Nanobody mutants against the UPF0102 protein BU251_01260

The nanobody covered a surface of UPF0102 protein BU251_01260, from Velamenicoccus archaeovorus, made of strands, adjoining loops and the end of a helix, where arginines lay among leucines and glycines. All structures and binding effects described here were predicted by computation, and none was measured.

Target sequence: MSPHSFSVVSDKLTLGQWGEQEAVRLLRKAGYRILELNVRTPVGEIDIVARQGGVLVFVEVRTRRGADGICRAMESVDAKKQGRLDRLALWYLKERNLFGCRARFDVVAVCQDAQGPSARLIRDAFHSARGL

Starting nanobody: QVQLQESGGGLVQAGGSLRLSCAASGSISSFLAMDWDRQAPGKQRELVATIFRRGGTLYADSVKGRFTISRDNAKNTVYLQMNSLKPEDTAVYYCNAVVPVGPPKDIDYWGQGTQVTVSS

Predicted structure:
Amino acid sequence: MSPHSFSVVSDKLTLGQWGEQEAVRLLRKAGYRILELNVRTPVGEIDIVARQGGVLVFVEVRTRRGADGICRAMESVDAKKQGRLDRLALWYLKERNLFGCRARFDVVAVCQDAQGPSARLIRDAFHSARGL
Amino acid sequence: QVQLQESGGGLVQAGGSLRLSCAASGSISSFLAMDWDRQAPGKQRELVATIFRRGGTLYADSVKGRFTISRDNAKNTVYLQMNSLKPEDTAVYYCNAVVPVGPPKDIDYWGQGTQVTVSS
């Protein structure tokens, strides 16, 4: 049995790419279906689009090196970023003809520490999704 | 309980086409979404295409432009039209349905799968 270790990150992966891989693993373990990754739009990029049951979930991935305490600081999303994520989600819903679907915003905070990767899922991480 | 039965798989040469069907035992117009997934030997199951209740569709990047998901509510059947098939499309293809049972719970039902083999 091979232990998980953040030191196994290959030279071909950036910290952000590694963080997204860890987020996908966490989301799948939590029962999410991954629909799209790294969705580019005219107004920015959505890290992960997933579905949990019948709910469409826009997932923001935050990645840092450091202790788990830093991951907890990354769980919140400030108001400016919330506004941008709202606009990204609205563009996506229009482009995919998905208006009327239940939707929400989640955050995955990923840290690389001496004990290996640490990832936290924050469901419904901010309330600015009232229009979604 | 919803039962799903896939059909239409088989052996096809690269560049060819297949149409998969997934027949449901219940009314698919009430389902929140239906998906096609695939799993190649030694790999994780991956989403190929999804169709939502209101008709919106999503595709994996690897199949965009080649595969089309559609449905026929009168026949309670979802289809996957697969064109320009490549050897890397070889997999067992599974149908999934997301059925509402009341918030916050929806239930996923899975078919048994149908084998698609694309020879070079």
């Amino acid at each position: 049995m091979s232990p998980h270790s953040f030191s196994v990150v290959s030279d071909k992966l950036t910290l952000g790419q590694w963080g997204e891989q860890e987020a996908v693993r966490l989301l799948r373990k939590a029962g999410y279906r991954i629909l799209e990754l790294n969705v580019r739009t005219p107004v920015g990029e959505i890290d992960i689009v997933a579905r949990q049951g019948g709910v469409l979930v826009f997932v923001e991935v935050r990645t840092r090196r450091g202790a788990d305490g830093i991951c907890r600081a990354m769980e919140s999303v400030d108001a400016k970023k919330q506004g941008r994520l709202d606009r990204l989600a609205l563009w996506y819903l229009k482009e995919r003809n998905l208006f009327g679907c239940r939707a929400r915003f989640d955050v995955v905070a990923v840290c690389q520490d001496a004990q290996g990767p640490s990832a936290r899922l924050i469901r419904d991480a901010f309330h600015s999704a009232r229009g979604l | 309980q919803v039962q799903l039965q896939e059909s239409g798989g088989g052996l096809v040469q690269a560049g060819g086409s297949l149409r998969l069907s997934c027949a449901a035992s219940g009314s698919i117009s009430s389902f929140l979404a239906m998906d096609w997934d695939r799993q190649a030997p030694g790999k994780q199951r991956e989403l190929v295409a999804t169709i939502f209740r209101r008709g919106g569709t999503l595709y994996a990047d690897s199949v965009k432009g080649r595969f089309t998901i559609s449905r026929d509510n009168a026949k309670n059947t979802v289809y996957l039209q697969m064109n320009s098939l490549k050897p890397e499309d070889t997999a067992v293809y599974y149908c999934n349905a997301v059925v509402p049972v009341g918030p916050p719970k929806d239930i996923d039902y899975w078919g048994q799968g149908t084998q698609v083999t694309v020879s070079s």

Numbering runs sequentially along each chain and follows no antibody scheme. At the start, binder D35 formed salt bridges with target R33 and R51, binder D37 with target R33, and binder D106 with target R102. Binder F52 and L58 supplied nonpolar contacts. Every edit was made in the binder, and each mutant was compared with the template, the best design up to that point.

Mutant 1. The edit P to L at position 100, in CDR3, was predicted to be highly damaging. The proline had no stable contact with the target, yet the mutant could not be docked with confidence. Proline restricts the backbone, so it may have held the loop in a useful shape.

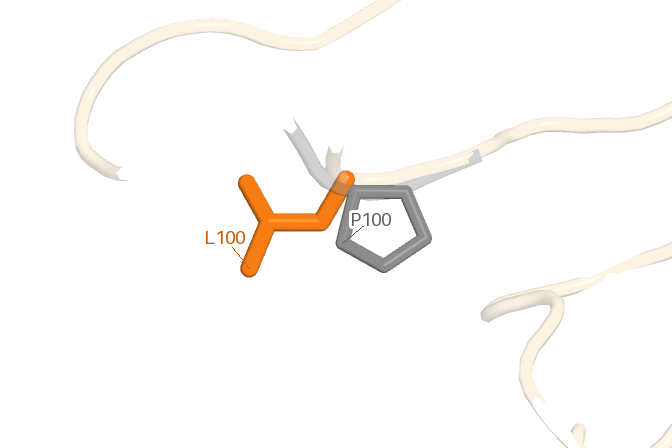
P to L at position 100, with no target residue close enough to draw; close-ups show old side chains in gray, new ones in orange and target residues in blue. Each close-up shows one of several predicted models, with close polar atoms joined by dashes; the text counts only contacts that most of the models share.

Mutant 2. With G to L at position 56 and L to Y at position 58, both in CDR2, computed binding went down sharply. The glycine had grazed target R96, N97 and L98, while the original leucine had rested on target L35 and R96. No reliable pose emerged. Both edits added bulk, and either might have crowded the helix end.

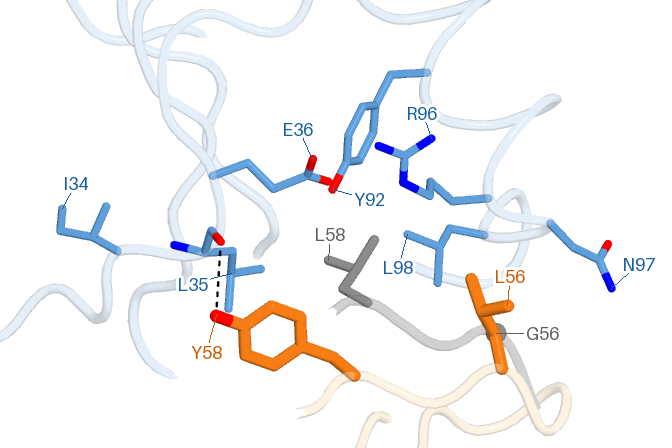
The edits at positions 56 and 58, with target L35, R96, N97 and L98.

Mutant 3. Combining A to Q at position 33 with D to Q at position 35, in CDR1, ranked worse. The alanine had only brushed target R51, but the aspartate had paired with both target R33 and R51. The mutant's placement was uncertain. Neutral glutamine cannot form salt bridges, a plausible cost, although the edits were not separated.

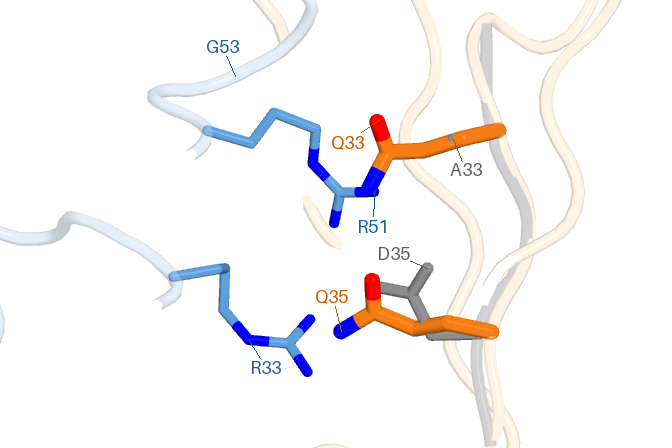
Glutamines at positions 33 and 35, with target R33, R51 and G53.

Mutant 4. Predicted affinity decreased greatly with D to W at position 35 and T to E at position 57. The CDR2 threonine had been in marginal contact with target R96, and the mutant had no dependable pose. Replacing a small acid between two target arginines with a large neutral ring seemed the likelier cause.

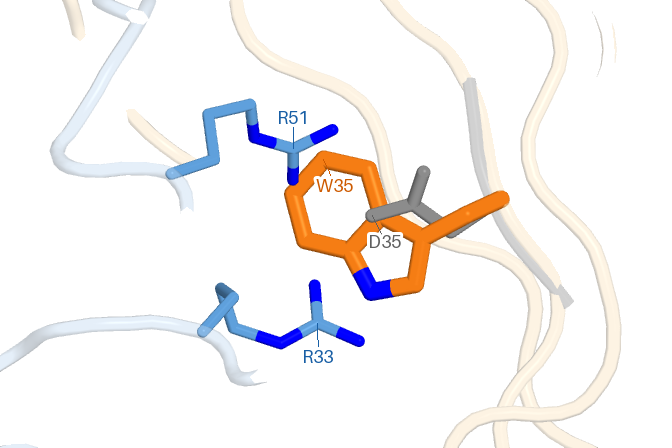
D to W at position 35, with target R33 and R51.

Mutant 5. R to G at position 54 in CDR2, together with V to A at position 101 in CDR3, was predicted to be advantageous. The arginine had skimmed target N97, F99 and G100, and neither the valine nor the new residues held a lasting contact. Removing a positive charge near an arginine-rich surface may have helped, but the contacts did not explain the gain. This mutant became the template.

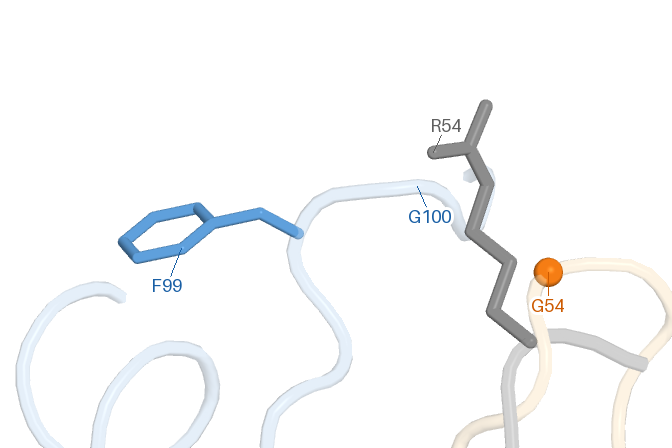
R to G at position 54, with target F99 and G100.

Mutant 6. Pairing D to W at position 35 with F to I at position 52 ranked far worse. Besides removing the aspartate that bridged target R33 and R51, it took away a CDR2 ring that had lain against target R51, L98 and C101. No convincing complex was obtained. Isoleucine offers less flat surface than phenylalanine, so either loss could have mattered.

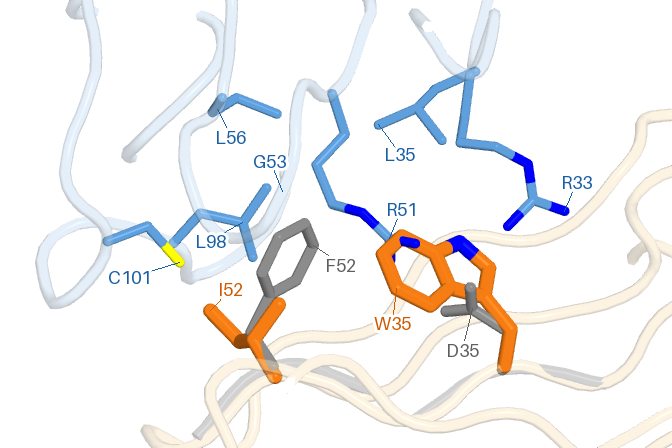
The edits at positions 35 and 52, with target R33, R51, L98 and C101.

Mutant 7. Computed binding went down steeply after A to D at position 33 and D to N at position 106. The alanine had sat at the edge of target R51, and the CDR3 aspartate had hydrogen-bonded to the backbone of target G54. The mutant could not be placed reliably. Asparagine is a weaker acceptor, and the new aspartate may have fitted poorly despite the nearby arginine.

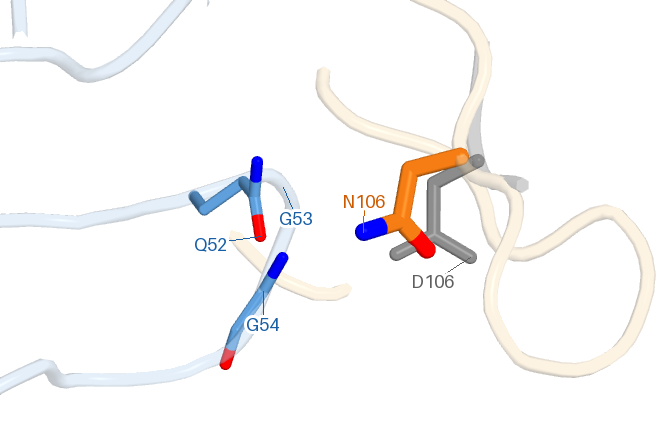
D to N at position 106, with target Q52, G53 and G54.

Mutant 8. Predicted affinity increased with G to V at position 56 in CDR2 and V to A at position 98 in CDR3. The new valine packed against target R96, which glycine had only grazed, and position 98 moved its contact from target G53 to R51. The pose shifted: binder L32 gained target R51 and C101, and binder F52 gained target L35. Binder L58 left target L35 and R96, and binder D106 lost its hydrogen bond to target G54. The smaller alanine may have let the nanobody settle more snugly. Both edits entered the template.

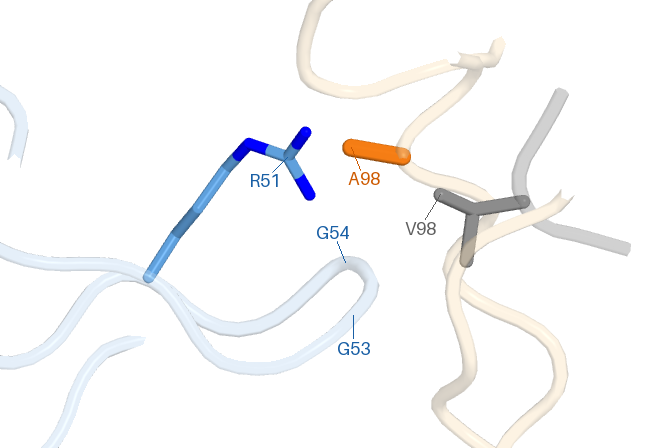
V to A at position 98, with target R51, G53 and G54.

Mutant 9. The edits R to K at position 53 and D to P at position 108 were predicted to be damaging. The CDR2 arginine had hydrogen-bonded to the backbone of target F99 and leaned on target C101, whereas lysine merely brushed target L98. In CDR3, proline gave up the aspartate's salt bridge to target R51, and binder D106 also left target V55. Lysine kept the charge but apparently could not replace arginine's flat, hydrogen-bonding tip.

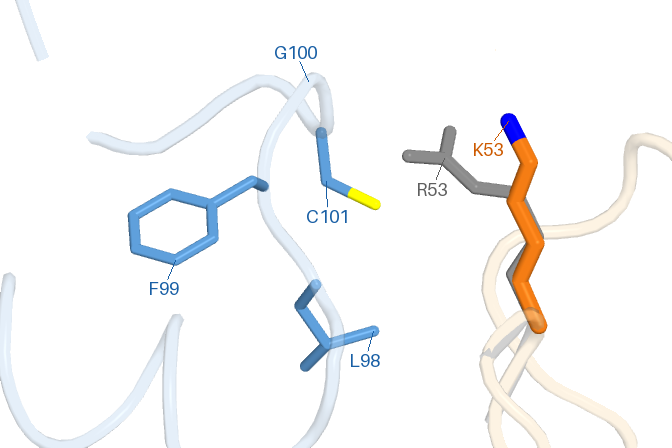
R to K at position 53, with target L98, F99, G100 and C101.

Mutant 10. A mutant carrying I to Q at position 107 and D to K at position 108 ranked much worse. The isoleucine had made little contact with target G53, while the aspartate had paired with target R51. No trustworthy pose was found. The charge reversal probably turned attraction into repulsion, though it was not tested alone.

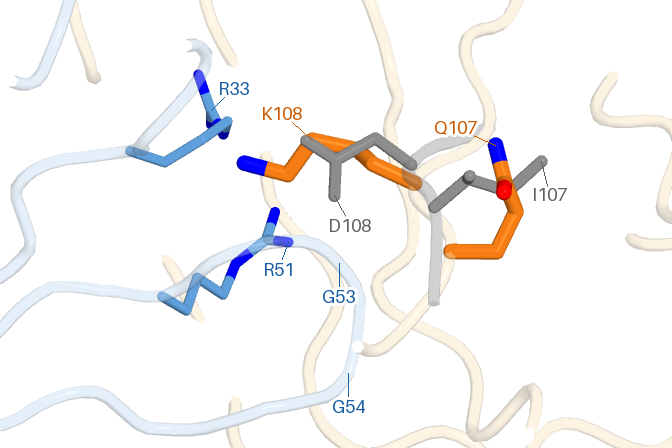
The edits at positions 107 and 108, with target R33, R51, G53 and G54.

Mutant 11. G to T at position 54 and A to Y at position 98 brought a large decrease in predicted affinity. In this template the glycine's backbone hydrogen-bonded to target N97, and threonine kept no such contact. Tyrosine lay on target R33 and L35 instead of R51, with the nanobody in a different pose. The ring was probably too large for the space alanine had occupied.

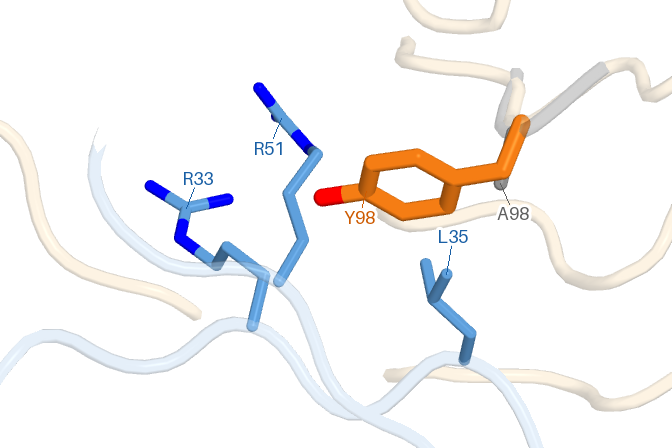
A to Y at position 98, with target R33, L35 and R51.

Mutant 12. The single edit T to P at position 57 ranked better. Neither residue had a persistent contact with the target, so the contacts offered no explanation. Proline may have stiffened CDR2 between binder V56 and L58, which both faced the target. The edit was carried into the template.

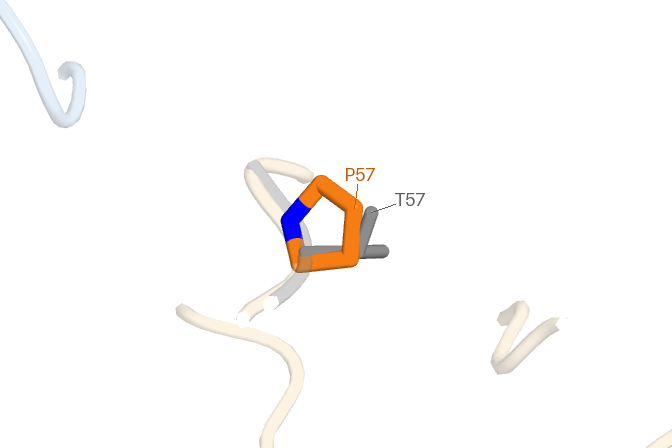
T to P at position 57, with no target residue close enough to draw.

Mutant 13. Together, L to F at position 32 and A to V at position 98 were predicted to be severely damaging. The CDR1 leucine had nestled among target R51, G54, L56, L98 and C101, of which phenylalanine retained only G54. Valine touched target G53 as well as R51. Binder R53 lost target C101, binder D106 lost target V55, and binder D108 lost its salt bridge to target R51. The added bulk may have pried the surfaces apart.

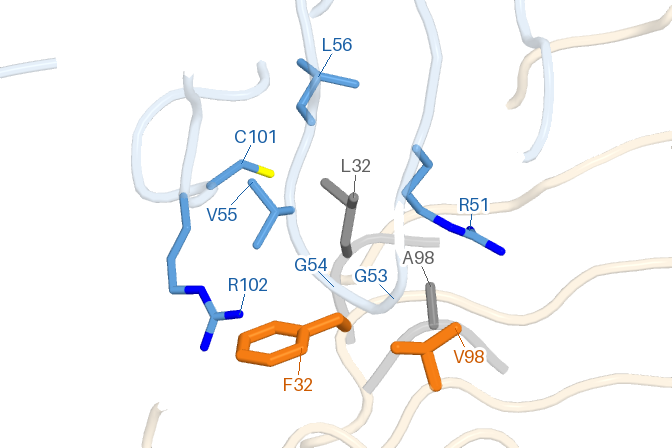
The edits at positions 32 and 98, with target R51, G53, G54, L56 and C101.

Mutant 14. With A to V at position 98 alone, computed binding went down markedly. The contact moved from target R51 to G53, and the pose shifted. New hydrogen bonds from binder T50 to target R51 and from binder D106 to target G54 did not compensate: binder L32 left target R51, and binder F52 left target L35 and R96. This reversal isolated the value of alanine, whose small size apparently allowed closer packing elsewhere.

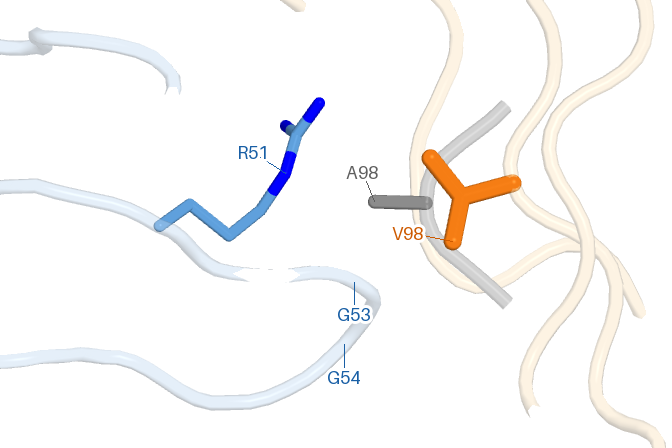
A to V at position 98, with target R51, G53 and G54.

Mutant 15. Predicted affinity decreased with L to N at position 58. Asparagine kept leucine's contact with target E36 and added a hydrogen bond to the backbone of target L35, but binder D106 lost target V55. The new bond may not have repaid the cost of removing water from a polar amide.

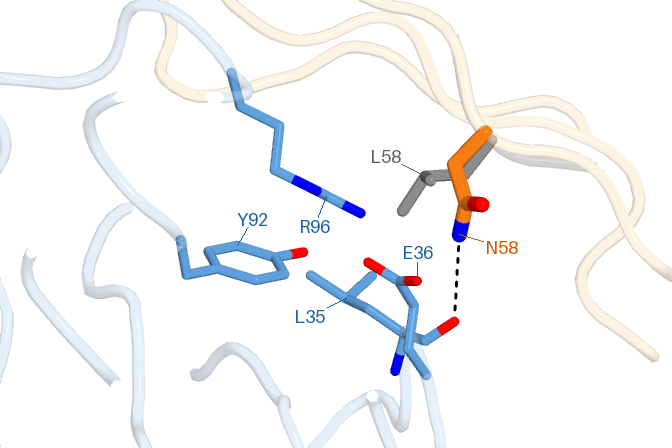
L to N at position 58, with target L35, E36, Y92 and R96.

Mutant 16. L to N at position 58 plus P to L at position 100 ranked far worse. Asparagine now made no stable contact, and the light touch at position 100 passed from target G54 to R51. In a shifted pose, binder F52 gained target E36, but binder L32 lost target R51 and G54, and binder D35 lost its salt bridge to target R51. The drop exceeded that of mutant 15, again suggesting a structural role for the proline.

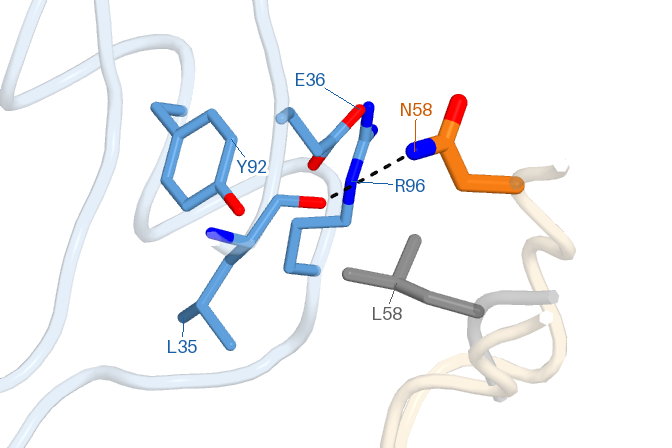
L to N at position 58 in the double mutant, with target L35, E36, Y92 and R96.

Mutant 17. Computed binding went down substantially with L to F at position 32 and D to E at position 108. Phenylalanine kept leucine's contacts except for target L98, and glutamate preserved the salt bridge to target R51 while reaching target G53. However, binder R53 lost target F99 and C101, and binder N96 lost its hydrogen bond to target R51. Either larger side chain could have disturbed its neighbors despite the similar chemistry.

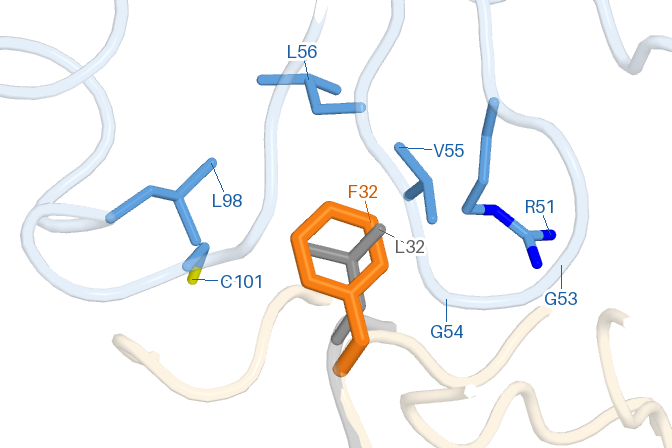
L to F at position 32, with target R51, G54, L56, L98 and C101.

Mutant 18. G to N at position 55, combined with P to L at position 100, was predicted to be very damaging. The CDR2 glycine had no regular contact, the proline had just reached target G54, and the mutant's pose was unresolved. Given mutant 1, losing the proline could have been sufficient, leaving the asparagine's effect unknown.

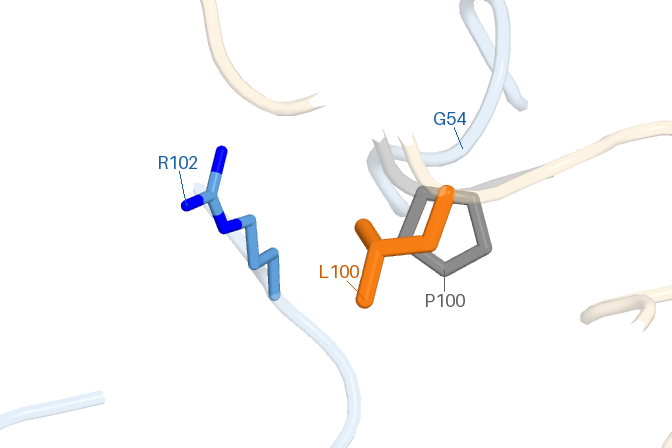
P to L at position 100, with target G54 and R102.

The best design was mutant 12, which carried G54, V56, P57, A98 and A101. It ranked far better than the starting nanobody, and its interface was predicted with moderate confidence.

Final nanobody: QVQLQESGGGLVQAGGSLRLSCAASGSISSFLAMDWDRQAPGKQRELVATIFRGGVPLYADSVKGRFTISRDNAKNTVYLQMNSLKPEDTAVYYCNAAVPAGPPKDIDYWGQGTQVTVSS

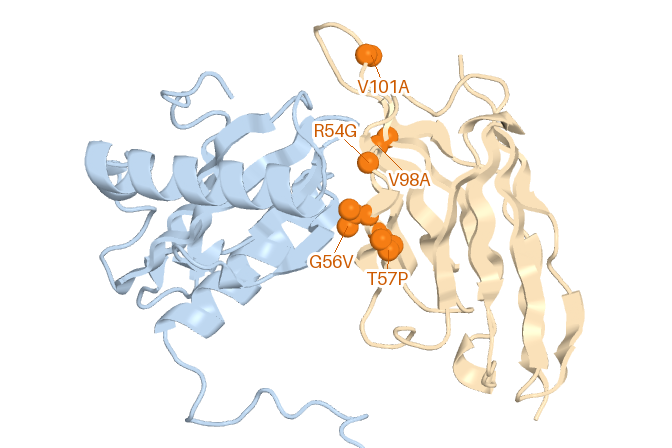
The final complex, with the target in pale blue, the binder in pale orange and side chains that differ from the start as orange spheres.

For this target, the predictions favored acidic side chains facing its arginines: binder D35 and D37 at target R33, binder D35 and D108 at target R51, and binder D106 at target R102. They favored close nonpolar packing beside these charges, with binder L32 among target R51, G54, L56, L98 and C101, binder F52 on target L35, R96 and L98, and binder V56 on target R96. Binder R53 and G54 supplied hydrogen bonds to the target loop at F99 and N97, respectively. Many of these preferences rested on contacts and paired edits. Single edits supported alanine at binder position 98, leucine over asparagine at 58, and prolines at 57 and 100, the last two probably for loop shape. The predictions argued against removing or reversing the acidic charges, enlarging binder positions 32 or 98, and adding a hydrogen bond at the expense of existing packing.